# Mutating a nanobody against a Prochlorococcus isoprenyl transferase

The target was the isoprenyl transferase of Prochlorococcus marinus subsp. pastoris.

Target sequence: MRLNNLQLKNNLNLSNKLDKERIPEHIAIIMDGNGRWATKKGLPRSFGHNKGVSVLKEIIKASKNIDCKVLTVYAFSTENWIRPSNEVDFLINLFEKVLKKEISEIHQESIKIKFIGDLSPLPNSLKLLIKSSEALTNNNKKFTLNICVNYGGRQEIVKAAKEIAIKSSSGKIKPSDIDEQLFNSELLTKGSMDPELLIRTSGEKRISNFLLWQLAYSEIYVTDVLWPDFTESEFLKAIIDYQSRNRRFGGIESLSNESFEDSCYSSLSKND

Starting nanobody, numbered sequentially rather than by an antibody scheme: EVQLVESGGGLVQAGGSLRLSCVASGIITDNSFLAWYRQPPGNERDWVATILRKTITYADSVKGRFTVSRDNAKNTLYLQMNSLEPEDTATYYCWDVLKDIWGQGTLVTVSS

All structures and binding effects described here were computed, and none was measured.

## CDR3 beside the target's Lys100

Step 1. Carrying Leu98→Phe, the binder was predicted to bind far worse than the starting design. Leu98, in CDR3, had rested against the target's Lys100, whose long hydrocarbon stem can suit an aliphatic partner. The phenylalanine variant gave no reliable model of the complex, so there were no new contacts to explain the loss. The starting design remained the parent, meaning the best design so far and the base for the next mutation.

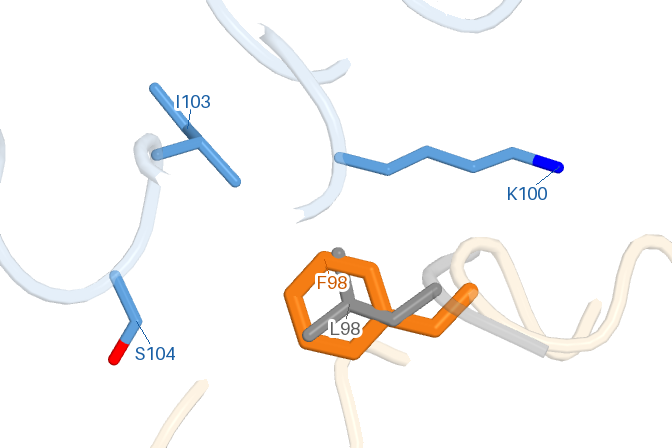
Leu98→Phe, with the old side chain in gray, the new one in orange, and the target's Lys100, Ile103 and Ser104 in blue. Only one of the repeated predictions is pictured each time, with dashes for its possible hydrogen bonds; the text follows the consensus of the predictions, so the two can differ.

## CDR2 and its neighbors along the target's helices

Step 2. The Thr50→Asp variant seemed, by prediction, to bind less strongly than the parent. Thr50 in CDR2 had lain against the target's Ser132. With aspartate, the nanobody docked differently, and Asp50 met the target's Leu12 and formed a salt bridge with its Lys17. Burying a carboxylate without a countercharge is costly, which may have disfavored the original arrangement. The mutation was dropped.

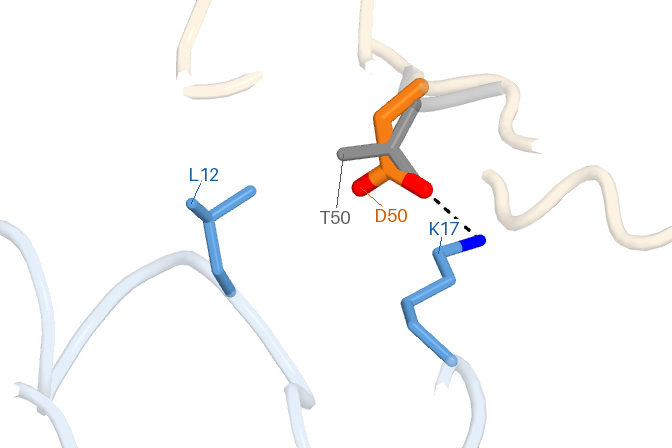
Thr50→Asp with the target's Leu12 and Lys17, the old binder superimposed on the new pose.

Step 3. Under Thr50→Phe, predicted binding was severely impaired. The parent's contact with target Ser132 had no clear successor, because the variant could not be placed with confidence. Together with the aspartate result, this suggested a site with little tolerance for either negative charge or bulk.

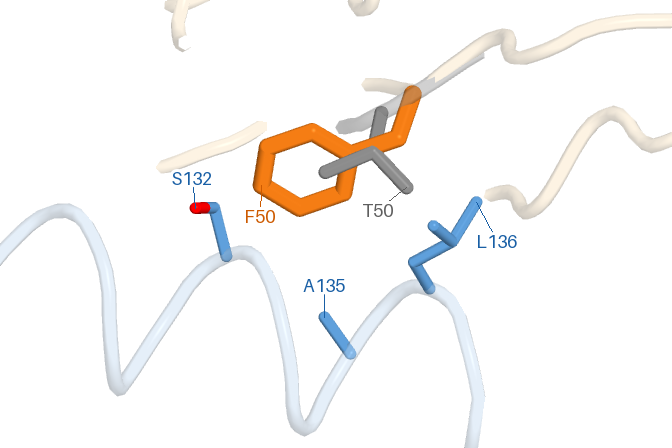
Thr50→Phe beside the target's Ser132, Ala135 and Leu136.

Step 4. Thr57→Tyr/Trp95→His made the nanobody a far worse binder in the calculations. Thr57 in CDR2 had touched the target's Ala135 and hydrogen-bonded to its backbone, while Trp95 in CDR3 had covered the target's Leu128 and Leu129. No dependable pose emerged, and the loss could not be assigned to either mutation. Neither was kept.

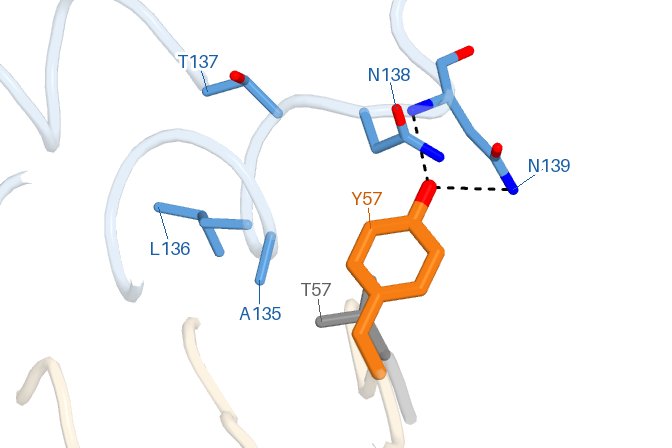
Thr57→Tyr with the target's Ala135, Leu136, Thr137, Asn138 and Asn139.

Step 5. With Phe33→Trp, the modelled complex appeared much less stable than the parent's. Phe33 in CDR1 had nestled among the target's Ile103, Ser132 and Leu136, spanning two helical segments. Tryptophan preserved the aromatic character but left the docking uncertain, perhaps because its larger ring did not fit that space.

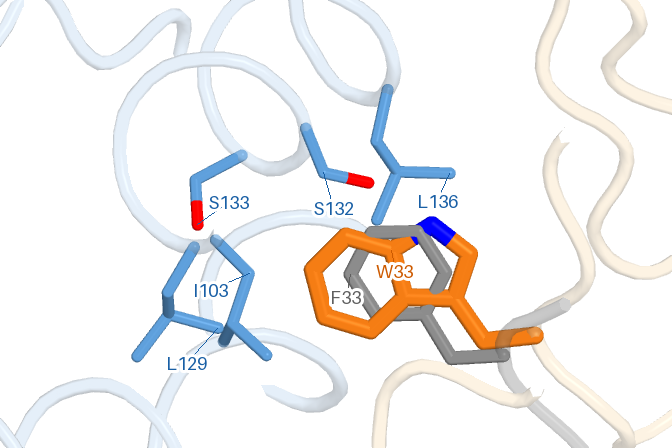
Phe33→Trp among the target's Ile103, Leu129, Ser132, Ser133 and Leu136.

Step 6. With Thr55→Ile, interaction with the target was expected to be strongly disfavored relative to the parent. Thr55 in CDR2 had hydrogen-bonded to the target's His107 while leaning on both that ring and Leu136. Isoleucine is branched like threonine, but it is larger and has no hydroxyl. Losing the hydrogen bond was a plausible cause, though there was no trustworthy structure to check. The parent was still the starting design.

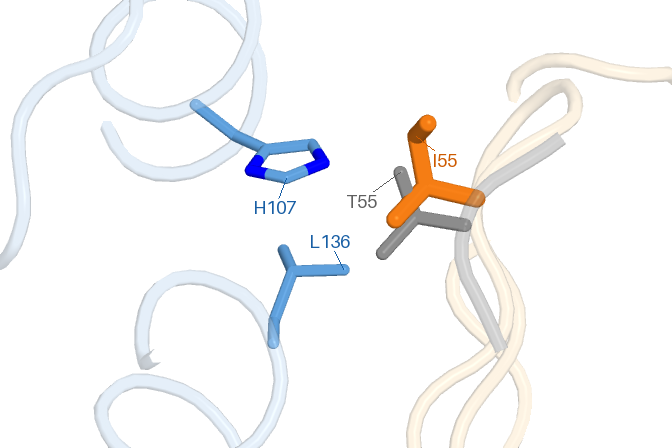
Thr55→Ile next to the target's His107 and Leu136.

Step 7. Carrying Thr50→Val/Arg53→Lys, the binder was predicted to bind better than the parent. Where Thr50 had reached only the target's Ser132, Val50 also met Ala135 and Leu136. Position 53, also in CDR2, merely grazed the target's Gln108 as either arginine or lysine. Elsewhere, the binder's framework Asp46 gained a salt bridge to the target's Lys131.

Valine is about the size of threonine, with a methyl in place of the hydroxyl, so it plausibly suited this largely nonpolar patch without aspartate's charge or phenylalanine's bulk. Neither mutation was tried alone, however, so the credit belonged to the pair. Both were carried into the new parent.

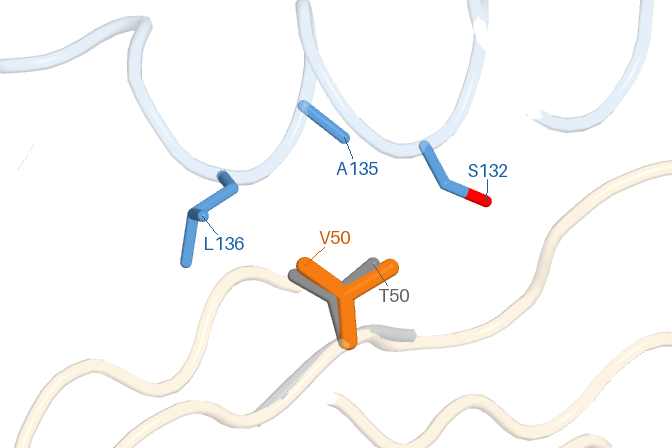
Thr50→Val against the target's Ser132, Ala135 and Leu136.

## The hydrophobic side chains of CDR1 and CDR3

Step 8. The Phe33→Met/Trp95→Phe variant was computed to bind far less strongly than the new parent. In that parent, Phe33 had contacted the target's Ile103, Ser132, Ser133 and Leu136, and Trp95 still lay over its Leu128 and Leu129. Both replacements were hydrophobic, yet no convincing complex resulted. Hydrophobicity alone was apparently not enough, although the effects of the two mutations could not be separated. Both were discarded.

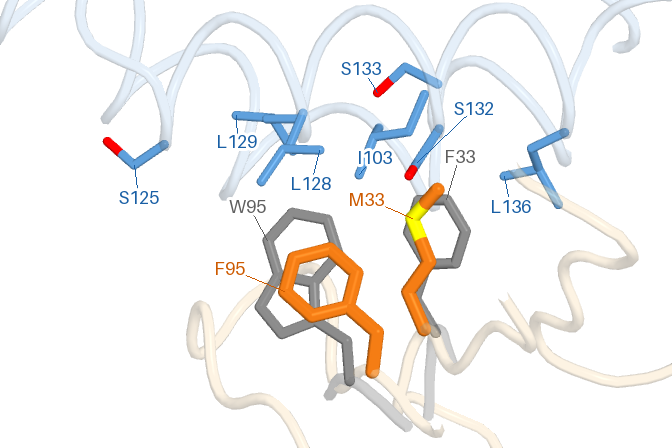
Phe33→Met/Trp95→Phe with the target's Ile103, Ser125, Leu128, Leu129, Ser132, Ser133 and Leu136.

Step 9. Under Leu98→Phe, now made on the Val50/Lys53 parent, predicted binding was impaired. This time a pose was available. Phe98 kept leucine's contact with the target's Lys100, added a backbone hydrogen bond to it and reached Ile103. The binder's Asp100 also no longer sat near the like-charged Glu96 of the target. These changes looked helpful and did not explain the result. Leucine had now fared better in two backgrounds, and it stayed.

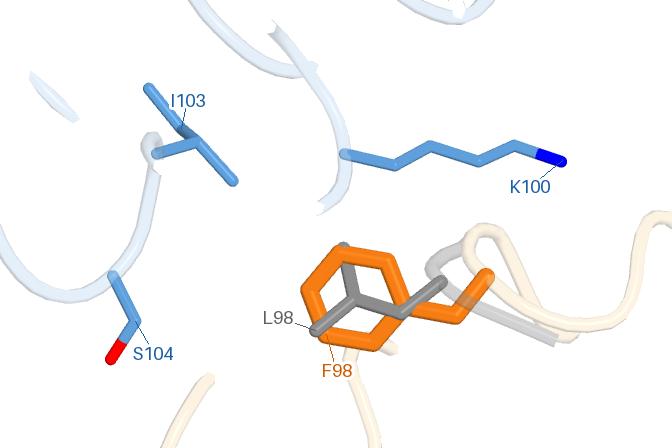
Leu98→Phe alongside the target's Lys100, Ile103 and Ser104.

## Around the target's His107 and Leu136

Step 10. Thr55→His made the nanobody bind far worse than the parent, according to the prediction. His55 still touched the target's His107, but it lost both threonine's hydrogen bond to that residue and the contact with target Leu136. Histidine can form hydrogen bonds, but its ring probably could not put a polar atom where the short threonine had held its hydroxyl.

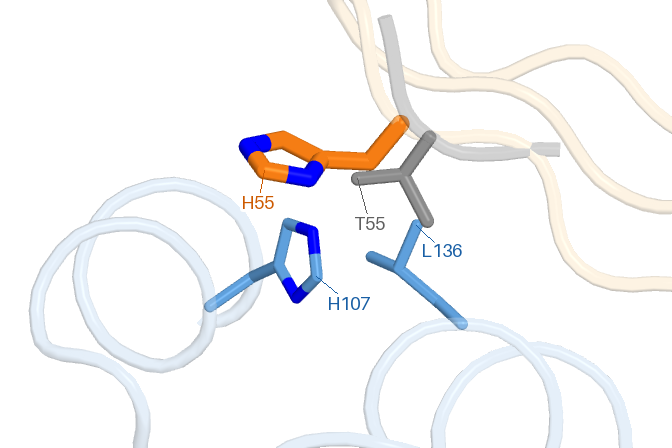
Thr55→His near the target's His107 and Leu136.

Step 11. With Thr55→Asp, the modelled complex appeared less stable than the parent's. Asp55 retained the hydrogen bond and the contact with the target's His107, but no longer met Leu136. The loss was milder than with isoleucine or histidine. This suggested that threonine did two jobs, bonding through its hydroxyl and packing through its methyl, and that aspartate replaced only the first.

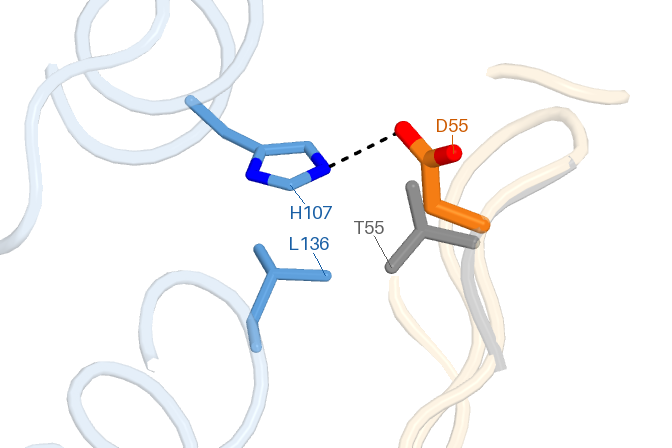
Thr55→Asp with the target's His107 and Leu136.

Step 12. With Phe33→Lys/Lys53→Arg, the interaction was expected to be heavily disfavored, and the variant had no credible docked structure. The parent's Phe33 had been seated against the target's Ile103, Ser132, Ser133 and Leu136, whereas Lys53 only brushed its Gln108. Arginine at 53 had been compatible with docking in the starting design, so a charge at the largely nonpolar site of Phe33 was the likelier cause, though this was not isolated. Neither mutation went forward.

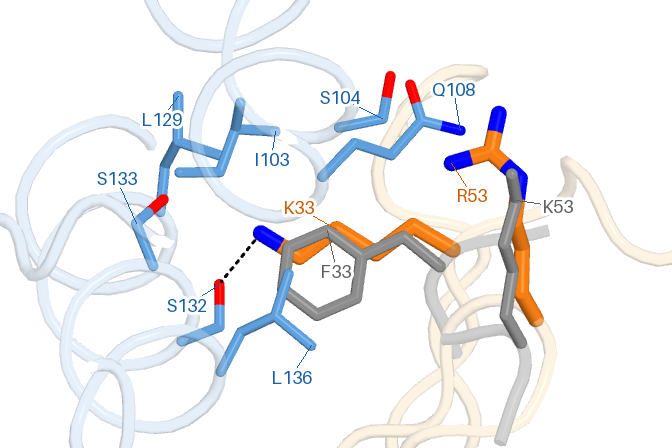
Phe33→Lys/Lys53→Arg with the target's Ile103, Ser104, Gln108, Leu129, Ser132, Ser133 and Leu136.

Step 13. Carrying Thr55→Met, the binder was predicted to bind much worse than the parent, and its position on the target was unresolved. Methionine is long and flexible, with no hydroxyl to offer the target's His107. Any packing it might have offered Leu136 presumably could not compensate, in keeping with the isoleucine result. Thr55 stayed.

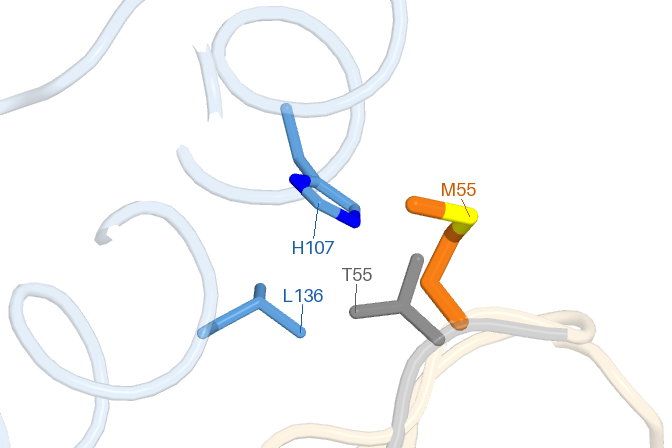
Thr55→Met beside the target's His107 and Leu136.

## CDR3 near the target's Glu96, Lys100 and Leu128

Step 14. The Asp100→Ser variant seemed, in the calculations, to bind more strongly than the parent. The binder's Asp100 had sat close to the target's Glu96, putting two negative charges together, and the salt bridge it made to target Lys100 in the starting design was not seen in this parent. Neutral Ser100 hydrogen-bonded to that lysine. Relieving the repulsion while supplying a polar partner probably accounted for the gain, and this variant became the parent.

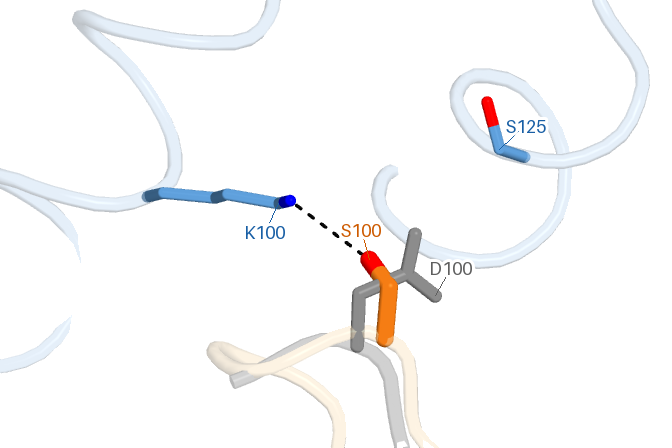
The binder's Asp100→Ser with the target's Lys100 and Ser125.

Step 15. Under Trp95→Thr, predicted binding was improved over the parent. Tryptophan had lain across the target's Leu128 and Leu129, while threonine hardly reached Leu128. The surrounding contacts shifted as well. The binder's Val97 picked up target Leu128, Leu98 gained a backbone hydrogen bond to target Lys100, and Thr57 moved its hydrogen bond from the backbone of target Ala135 to that of Leu136. The binder's Tyr37 lost its hydrogen bond to the Leu128 backbone, and Ser100 lost its bond to Lys100.

Removing the large ring may have let the nanobody settle differently against the helices, though the mixed gains and losses did not establish this. Histidine and phenylalanine, also smaller than tryptophan, had been tried only alongside other mutations, so steps 4 and 8 had never shown that Trp95 was needed. Thr95 was kept.

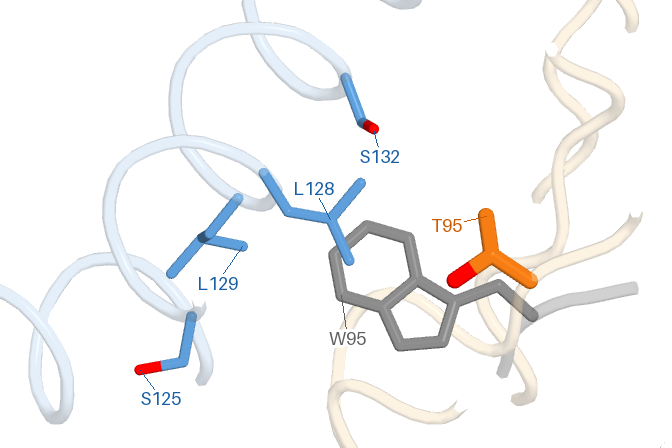
Trp95→Thr with the target's Ser125, Leu128, Leu129 and Ser132.

## The whole interface

The best design carried Thr50→Val/Arg53→Lys/Trp95→Thr/Asp100→Ser. It was predicted to bind far better than the starting nanobody, and its interface was modelled with confidence.

Final sequence: EVQLVESGGGLVQAGGSLRLSCVASGIITDNSFLAWYRQPPGNERDWVAVILKKTITYADSVKGRFTVSRDNAKNTLYLQMNSLEPEDTATYYCTDVLKSIWGQGTLVTVSS

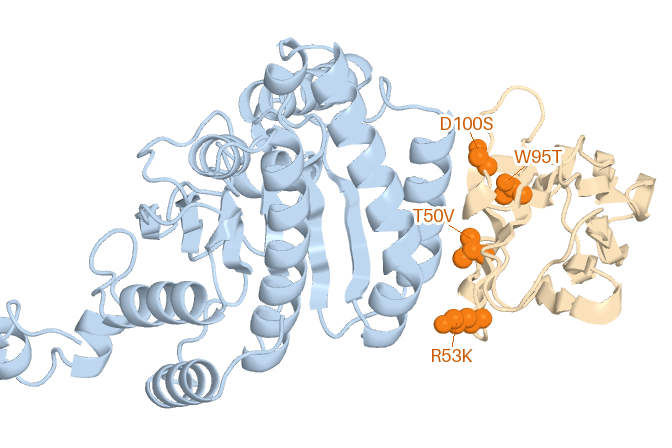
The whole final complex, with the target in pale blue, the binder in pale orange, and the side chains that differ from the start as orange spheres.

The predictions favored closely fitting nonpolar side chains around the target's Ser132 and Leu136: phenylalanine at binder position 33 and a compact valine at 50. The valine arrived together with Lys53, which hydrogen-bonded to target Ser104 in the final model. At 55 they favored threonine, able both to bond to the target's His107 and to touch Leu136. In CDR3 they preferred leucine at 98 against target Lys100, a small threonine at 95, and a neutral serine at 100, which ended up against target Ser125.

The binder's Tyr37, Trp47, Val97 and Trp102 lined the target helix from Leu128 to Ala135, Leu52 and Thr57 adjoined its Leu136, and Asp46 paired with its Lys131. None of these was mutated alone, so their preferences remained open.

The predictions argued against larger rings at 33, 50 and 98, negative charge at 50 or 100, probably lysine at 33, and every replacement tried for Thr55. On this surface they tended to favor side chains of the fitting size and polarity over ones that simply offered more contact.